Q: The target is an RNase NYN domain-containing protein from Sulfitobacter.

Target sequence: MKVTVLVDGSNTLFWGGEQARPELPKAVATSLVARRFQPVVFFDHSIDRWMNSAALDGLRMIAEVIIAPRGTKADALLLAACQGGKIQIISNDRFRDWRPDYPHMRKEWFVTGSIGKGQRVSFSKKLRSAPL

Starting minibinder sequence: MSERERRLRREARAILRFMRAPFRLYRSRGLLNDEIFDALRETFQALLAQFSPEDRERYLGVDDVSNMSPEELAEFLA

Modelled complex:
């Protein structure tokens, strides 16, 4: 029913500057839900350093959360999902290191964004929706 | 059960949860394709490498996924 969008959660921690802000992944996910998307938020194993269980539980109320274990990153799984052209990734990361493995990588797979006053979330382009 | 065994069981459970979550998500959305299975296989094989050969079957239930067909991998992760 709702279109799935993938969120590079570890990246969104830093949309407010050099310091990780644990409230930002939920702010981004909330904005996506308000726009009628179903966010899936990925973190690497170090997320416990930045977000306590209450913050993660709050995020889980509105989005699916997937935490990669030590020793890997979810990047390959994110990029593989974009191949069909129906899923986009929310991240300010360019994923340049993956270009040899994904030579058909397209800019429209990626949506960057920023955080303004009051945790207002802005995205670099209109998010794609699919027919219901 | 030893502290080492508790750690390995905890780590193995986290790996299996992580491999299953994106598989189940992509399956439910009709997004599974050969590239996703290649990514799942490659990711799982890298995580298996963190375990000794002796421990892989015992704690993860599989020794090597590099040659699994999409059908075999899907059945394991289901």
């Amino acid at each position: 029913m709702k279109v799935t969008v993938l969120v590079d959660g570890s990246n969104t921690l830093f949309w407010g500057g050099e310091q990780a802000r644990p409230e930002l992944p939920k702010a981004v996910a909330t904005s996506l839900v308000a726009r009628r998307f179903q966010p899936v938020v990925f973190f690497d194993h170090s997320i416990d350093r930045w977000m306590n269980s209450a913050a993660l539980d709050g995020l889980r109320m509105i989005a699916e959360v997937i935490i990669a274990p030590r020793g890997t990153k979810a990047d390959a799984l994110l990029l593989a999902a974009c191949q069909g052209g129906k899923i986009q990734i929310i991240s300010n990361d360019r994923f340049r290191d993956w270009r040899p493995d994904y030579p058909h990588m397209r800019k429209e797979w990626f949506v960057t964004g920023s955080i303004g006053k009051g945790q207002r979330v802005s995205f670099s382009k209109k998010l794609r929706s699919a027919p219901l | 059960m030893s502290e080492r065994e508790r750690r390995l069981r905890r780590e193995a459970r986290a790996i299996l949860r992580f491999m299953r979550a994106p598989f189940r998500l992509y399956r439910s959305r009709g997004l599974l394709n050969d590239e996703i299975f290649d990514a799942l296989r490659e990711t799982f094989q890298a995580l298996l490498a963190q375990f000794s050969p002796e421990d892989r079957e015992r704690y993860l239930g599989v020794d090597d996924v590099s040659n699994m067909s999409p059908e075999e991998l899907a059945e394991f992760l289901a």

A: All structures and binding outcomes here are computed predictions, not laboratory measurements.

Q: With the starting binder as the reference, what do the swaps Ser2Thr, Asn33Thr and Pro70Asn do?

A: This mutant ranks better and becomes the reference. Binder positions 2 and 33 lie in loops and position 70 in helix 4, and none touches the target steadily before or after. The binder's Ala39 gains a contact with target Leu77, so the benefit may be indirect.

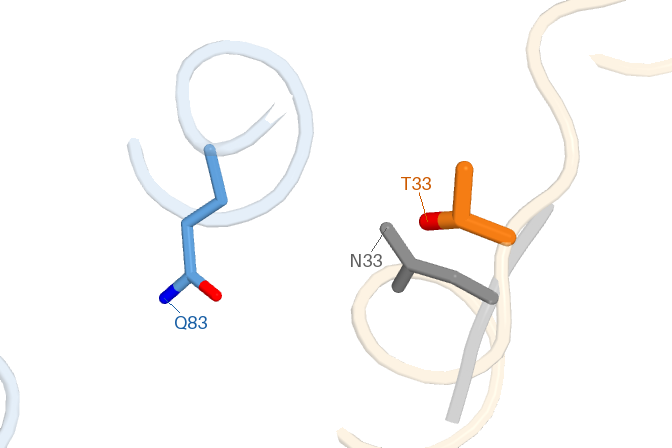
Asn33Thr near target Gln83, with the old side chain gray, the new one orange and the target residue blue. In every panel, a dashed line is a polar contact in that particular model; the discussion ignores those that don't recur across predictions.

Q: How about Phe18Met, Glu35Val and Ile36Tyr?

A: The mutant scores far below the reference and is set aside. In the reference, Phe18 on binder helix 1 nestles against target residues Ile66 through Pro69, Ala74 and Leu77. On helix 2, Glu35 meets target Gln83, and Ile36 meets target Ala80 and Ala81. The mutant cannot be placed reliably, so its contacts are unknown.

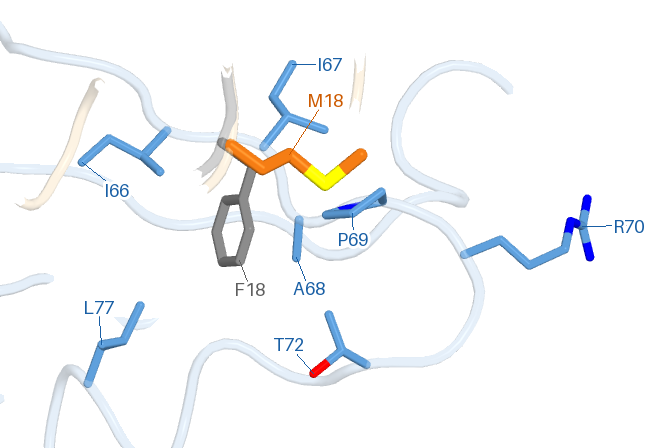
Phe18Met, overlaid on the reference pose, among target Ile66, Pro69 and Leu77.

Q: What happens with Leu25Met and Tyr26Phe?

A: Predicted affinity increases, and both helix 1 swaps join the reference. Met25 lies against target Val40 and Glu64, as the leucine does. Phe26 gives up the tyrosine's hydrogen bond to the backbone of target Leu77 but stays on target Ala81, suggesting that the hydroxyl is dispensable. The binder's Arg29 also gains a salt bridge to target Glu64, which may contribute.

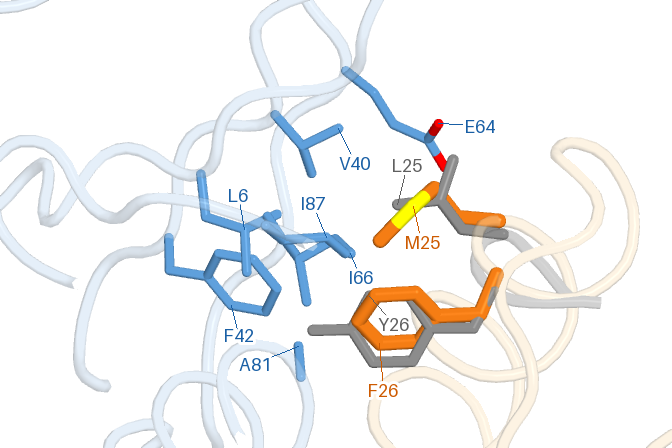
Leu25Met and Tyr26Phe beside target Val40, Glu64 and Ala81.

Q: And Ile15Val with Leu40Ala?

A: This pair ranks worse, so the reference stands. Ile15 on binder helix 1 rests on target Pro69, and Leu40 on helix 2 rests on target Leu77; their shorter replacements hardly reach those partners. Packing also disappears between binder Phe18, Ala21 and Arg29 and target Ile67, Ile66 and Thr4, respectively. Trimming hydrophobic bulk seems to loosen the wider interface.

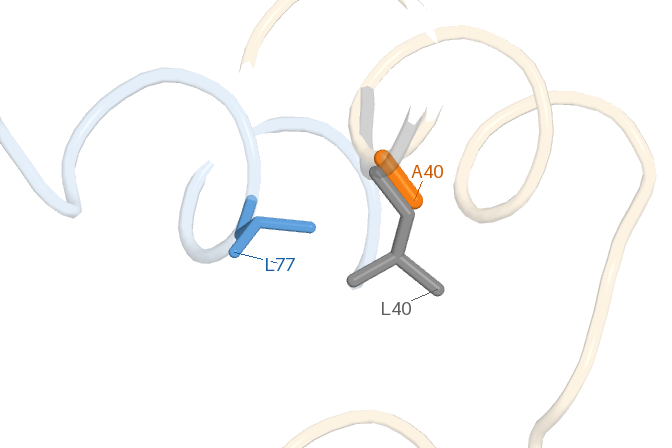
Leu40Ala next to target Leu77.

Q: What comes of Ala21Val, Phe26Leu and Arg29Leu?

A: Together they are predicted to impair binding severely, and none is kept. In the reference, binder Ala21 touches target Ile66 and binder Phe26 touches target Ala81, while Arg29 hydrogen-bonds to target Thr4 and Gln38 and pairs with Glu64. Leucine cannot supply those polar links, a plausible cost, though the mutant has no trustworthy bound model.

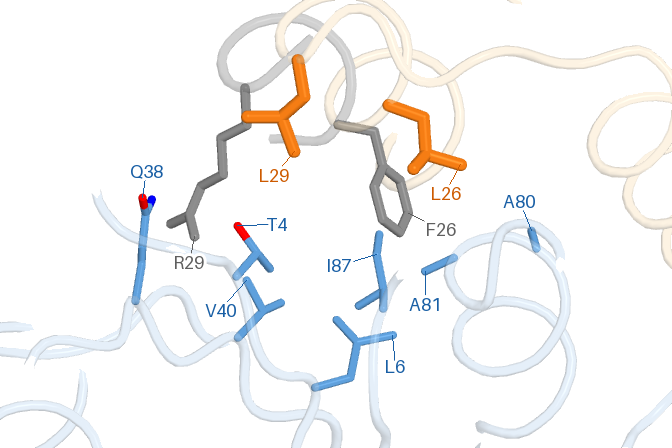
Arg29Leu and Phe26Leu with target Thr4, Gln38, Val40 and Ala81.

Q: Where does a mutant with Ile36Val and Leu47Lys land?

A: It ranks far worse and is dropped. Both sites are on binder helix 2, where Ile36 covers target Ala80 and Ala81 and Leu47 leans on target Pro69 and Thr72. One swap removes a carbon and the other adds a charge, but with no dependable placement of the mutant, the contacts leave the size of the fall unexplained.

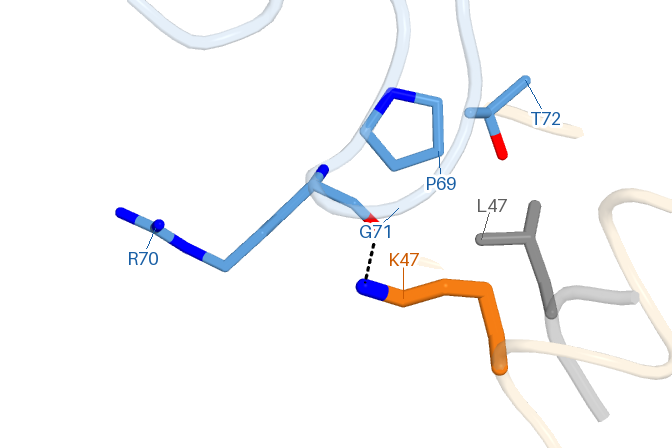
Leu47Lys beside the target loop from Pro69 to Thr72.

Q: What about Ala14Glu and Glu71Ala?

A: Predicted affinity is about the same, and the reference stays. Binder position 14, on helix 1, only grazes target Pro69 with either side chain. Position 71, on helix 4, has no lasting target contact in either form.

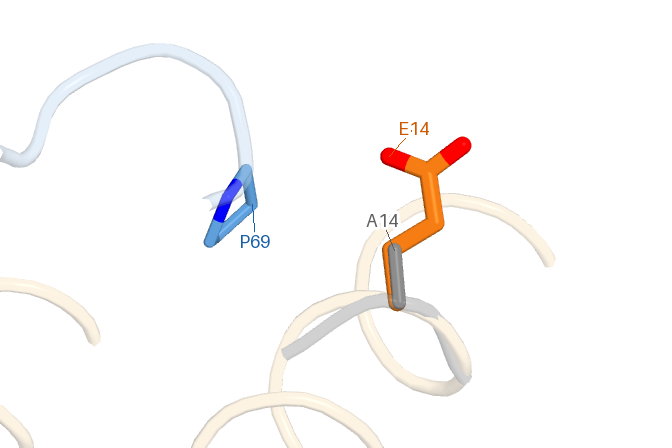
Ala14Glu near target Pro69.

Q: How do Phe18Ile, Arg29Met and Leu40Met fare?

A: They score far below the reference and are discarded. No convincing complex emerges. The swaps remove the binder's aromatic ring from the patch around target Ile66 and Pro69, take away the charge facing target Glu64, and alter the side chain on target Leu77. Any of these could matter.

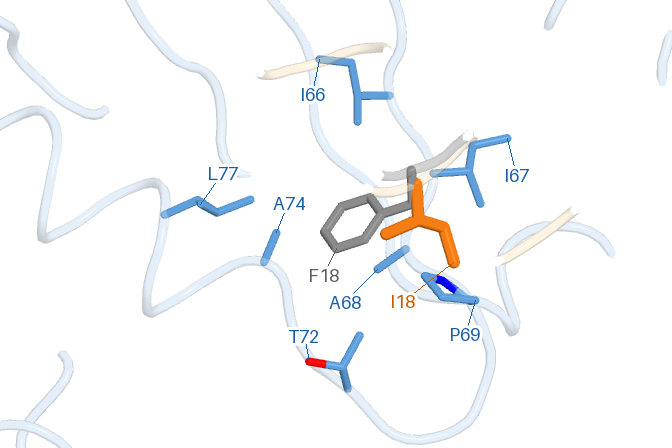
Phe18Ile, superimposed on the reference pose, with target Ile66, Pro69, Ala74 and Leu77.

Q: What is the effect of Glu42Arg with Gln50Glu?

A: Predicted affinity decreases sharply, so neither helix 2 swap is kept. Binder position 42 has no stable target contact either way. Gln50 hydrogen-bonds to the backbone of target Gly71, whereas Glu50 loses that contact. Glutamate lacks glutamine's hydrogen-bond donor, which might explain the loss, although the charge reversal at 42 could also play a part.

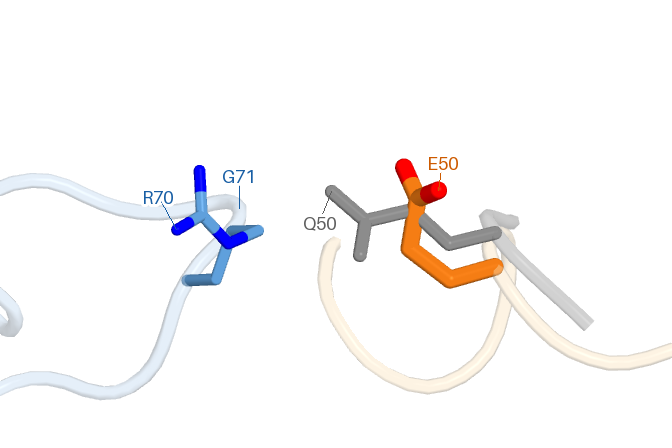
Gln50Glu beside target Arg70 and Gly71.

Q: Suppose the swaps are Ala14Ser, Met25Phe and Ala39Gly?

A: That mutant ranks far worse, leaving the reference in place, and its position on the target is uncertain. In the reference, binder Ala14 skims target Pro69, Met25 lies on target Val40 and Glu64, and Ala39 touches target Leu77. A rigid ring may fit poorly where methionine can bend, and glycine both removes a methyl group and could weaken helix 2.

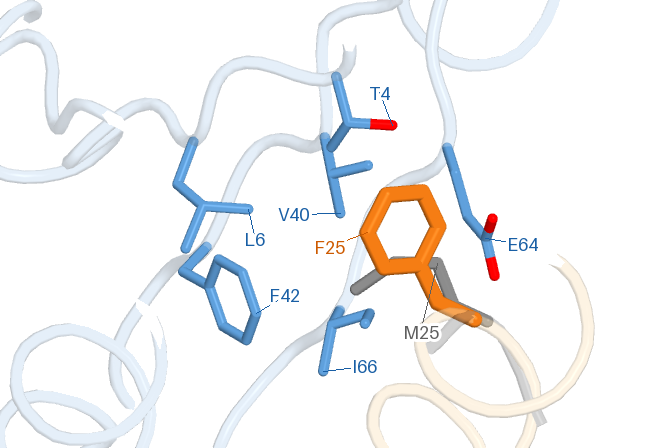
Met25Phe, laid onto the reference pose, among target Val40, Phe42, Glu64 and Ile66.

Q: And Phe18Ile, Arg29Asn and Gln50Thr?

A: These are predicted to impair binding greatly and are not carried forward. The mutant has no reliable bound arrangement. Isoleucine probably cannot span the seven target residues that binder Phe18 touches. Asparagine lacks the charge to pair with target Glu64, and threonine may be too short to reach the backbone of target Gly71.

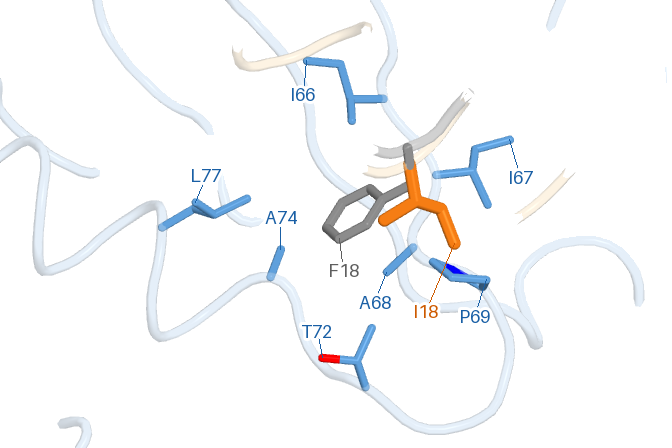
Phe18Ile, overlaid on the reference pose, near target Ile66 through Pro69, Thr72 and Leu77.

Q: What do Phe26Leu, Ile36Trp and Leu47Ala give?

A: The mutant scores far below the reference, which stays. Binder Leu26 still meets target Ala81, and Trp36 adds target Leu77 to the Ala80 and Ala81 contacts, but Ala47 loses target Pro69 and Thr72. Elsewhere, binder Pro22 leaves target Leu77, binder Leu31 leaves target Thr4, and the Arg29 salt bridge breaks. The bulky tryptophan may shift the binder, though its effect is not isolated.

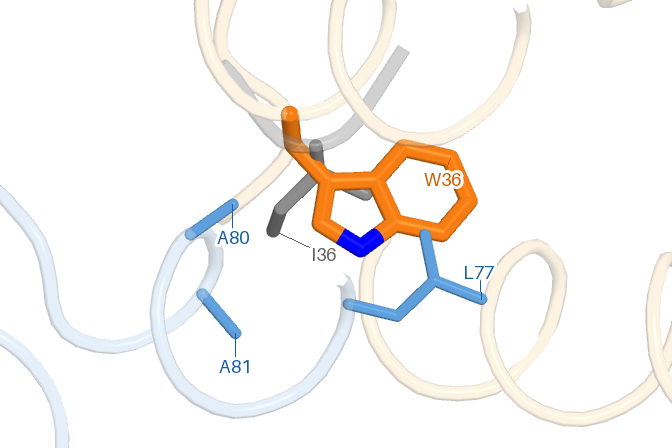
Ile36Trp against target Leu77, Ala80 and Ala81.

Q: How does the combination of Ala14Glu, Pro22Ala and Leu47Lys compare?

A: It is predicted to improve binding and becomes the reference. Binder Glu14, like the alanine, only brushes target Pro69. Pro22's packing on target Ile66 and Leu77 fades to a light touch with Ala22, and Lys47 just skims target Arg70 and Thr72 in place of leucine's packing on Pro69 and Thr72.

The gains lie elsewhere: binder Ile15 reaches target Thr72 and Met25 adds target Phe42 and Ile66, although binder Ala21 loosens from Ile66. Replacing a proline may let helix 1 settle more favorably. Lys47 also appears in the much poorer mutant with Ile36Val, so its company seems to matter.

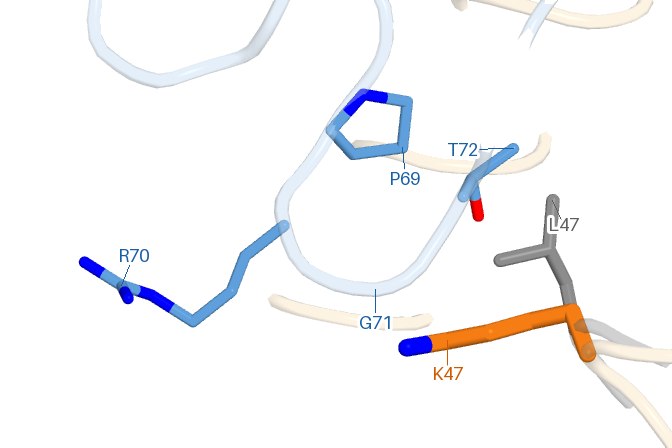
Leu47Lys with target Pro69, Arg70, Gly71 and Thr72.

Q: What about Ala22Ser and Ile36Val?

A: This mutant ranks about level with the reference and does not replace it. Binder Ser22 stays in faint contact with target Ile66 and Leu77 and also grazes Phe42. Val36 keeps the isoleucine's contacts with target Ala80 and Ala81. Val36 and Lys47 are thus tolerated together here, and the contacts do not explain their earlier result.

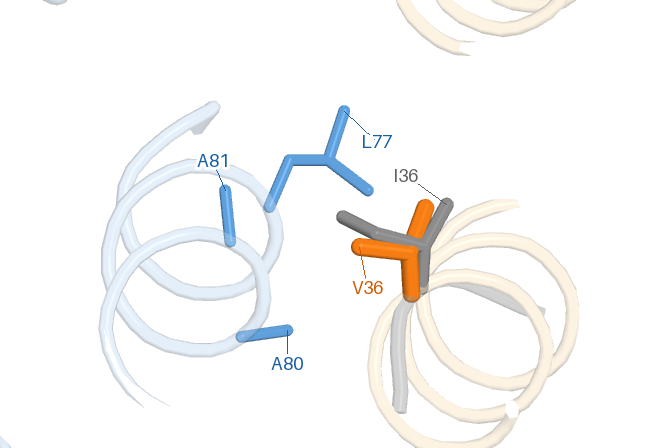
Ile36Val facing target Leu77, Ala80 and Ala81.

Q: What follows from Ala21Val, Arg29Trp and Glu42Tyr?

A: Predicted affinity decreases steeply, and the reference holds. The mutant has no well-defined pose. In the reference, binder Ala21 hardly reaches target Glu64 and Ile66, and Glu42 only brushes target Ala76 and Trp98. Arg29 has more to lose, since tryptophan cannot form its salt bridge and is unlikely to reproduce its hydrogen bonds to target Thr4 and the Gln38 backbone.

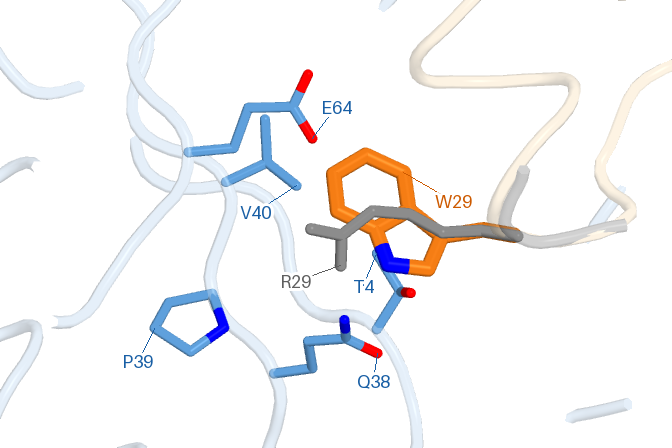
Arg29Trp, superimposed on the reference pose, with target Thr4, Gln38, Val40 and Glu64.

Q: And Thr33Val, Glu35Leu and Leu40Asp?

A: The mutant ranks far worse and is set aside. In the reference, binder Thr33 sits on target Gly84, Glu35 on target Ala80, Gln83 and Gly84, and Leu40 on target Leu77. Putting a charged aspartate against that hydrophobic leucine is probably costly, but there is no credible model of the mutant complex to confirm it.

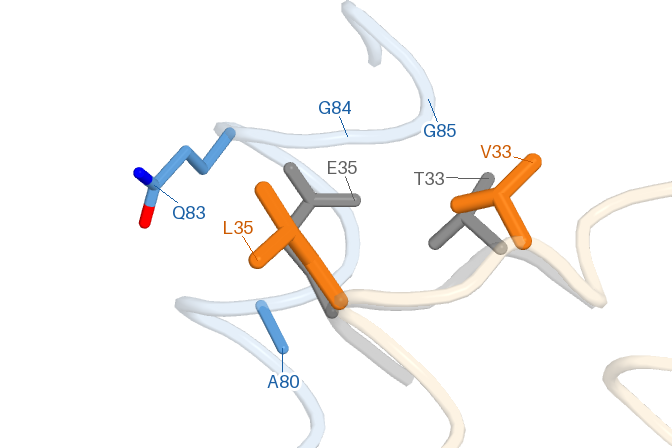
Glu35Leu and Thr33Val, laid onto the reference pose, beside target Ala80, Gln83 and Gly84.

Q: How do Phe18Met, Met25Arg and Lys47Gln turn out?

A: They are predicted to impair binding heavily, and none is adopted. The new contacts are unresolved. Binder Lys47 has little contact to lose, whereas Phe18 and Met25 both pack broadly. Losing the ring, or bringing a charge against target Val40, Phe42 and Ile66, could outweigh any attraction between arginine and target Glu64.

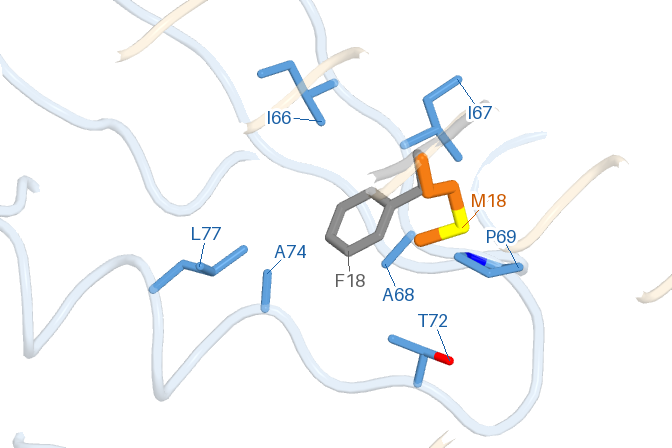
Phe18Met, overlaid on the reference pose, with target Ile66, Pro69, Ala74 and Leu77.

Q: What happens with Phe26Ile and Arg29Lys?

A: The pair scores far below the reference and is dropped. No reliable pose is found. Binder Phe26 lies against target Leu77 and Ala81, a space that branched isoleucine may fill poorly. Lysine keeps the positive charge but lacks arginine's forked tip, which may be needed to engage target Thr4, Gln38 and Glu64 at once.

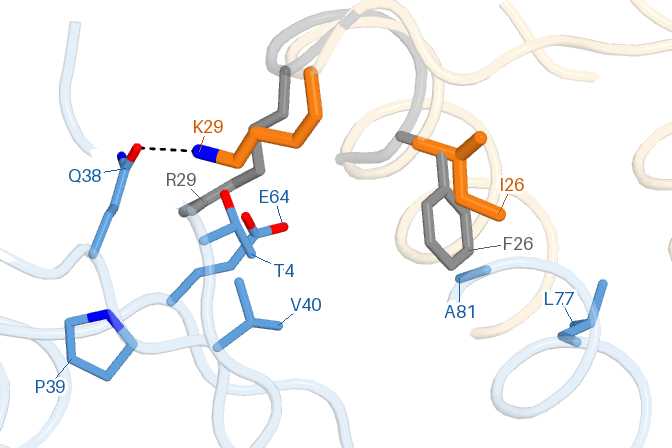
Arg29Lys and Phe26Ile with target Thr4, Gln38, Glu64, Leu77 and Ala81.

Q: What about Ile15Arg, Phe18Tyr and Arg29Gly?

A: Predicted affinity decreases greatly, so the reference is unchanged. The mutant cannot be positioned with confidence. Arginine puts a charge where binder Ile15 meets target Thr72, tyrosine adds a hydroxyl to Phe18's largely nonpolar surroundings, and glycine removes all of Arg29's side-chain contacts. Their separate costs are unknown.

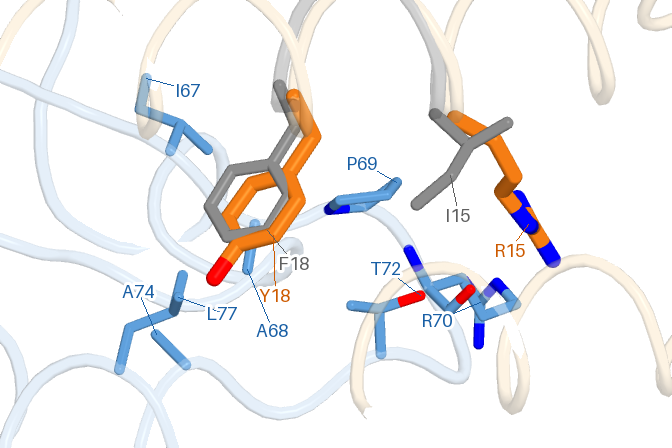
Phe18Tyr and Ile15Arg, superimposed on the reference pose, near target Pro69, Thr72, Ala74 and Leu77.

Q: Which design is best overall?

A: It is the reference carrying Ser2Thr, Ala14Glu, Pro22Ala, Leu25Met, Tyr26Phe, Asn33Thr, Leu47Lys and Pro70Asn. It ranks far better than the starting binder, and its interface is predicted with confidence.

Final sequence: MTERERRLRREAREILRFMRAAFRMFRSRGLLTDEIFDALRETFQAKLAQFSPEDRERYLGVDDVSNMSNEELAEFLA

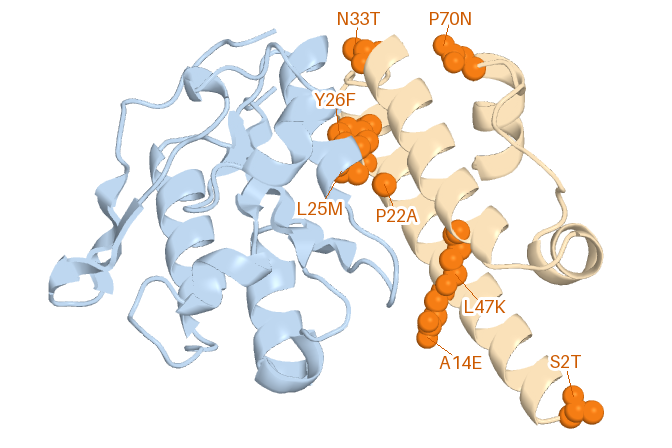
The final complex, with the target pale blue, the binder pale orange and side chains that differ from the start as orange spheres.

Q: What does this target want from a binder?

A: The predictions favor a hydrophobic face on two helices with one polar anchor. On binder helix 1, that means phenylalanine at 18 against target Ile66 through Pro69, Thr72, Ala74 and Leu77; flexible methionine at 25 over target Val40, Phe42, Glu64 and Ile66; phenylalanine at 26 on target Leu77 and Ala81; and isoleucine at 15 on target Thr72. Binder Arg29 is the anchor, linking target Thr4, Gln38 and Glu64.

In the binder's loop, Leu31 meets target Thr4 and Ile87, and Thr33 meets target Gly84. On helix 2, Glu35 lies along target Ala80, Gln83 and Gly84, isoleucine or valine at 36 covers target Ala80 and Ala81, and Ala39 and Leu40 close around target Leu77. Alanine or serine suits binder position 22.

The predictions disfavor mutants that replace the binder's Phe18, Arg29 or Gln50, put large rings at 25 or 36, place aliphatic side chains at 26, shrink 15 and 40, or bring charge to 15, 25 or 40. Each of these warnings rests on swaps made in combination, so no single swap is shown to be the cause.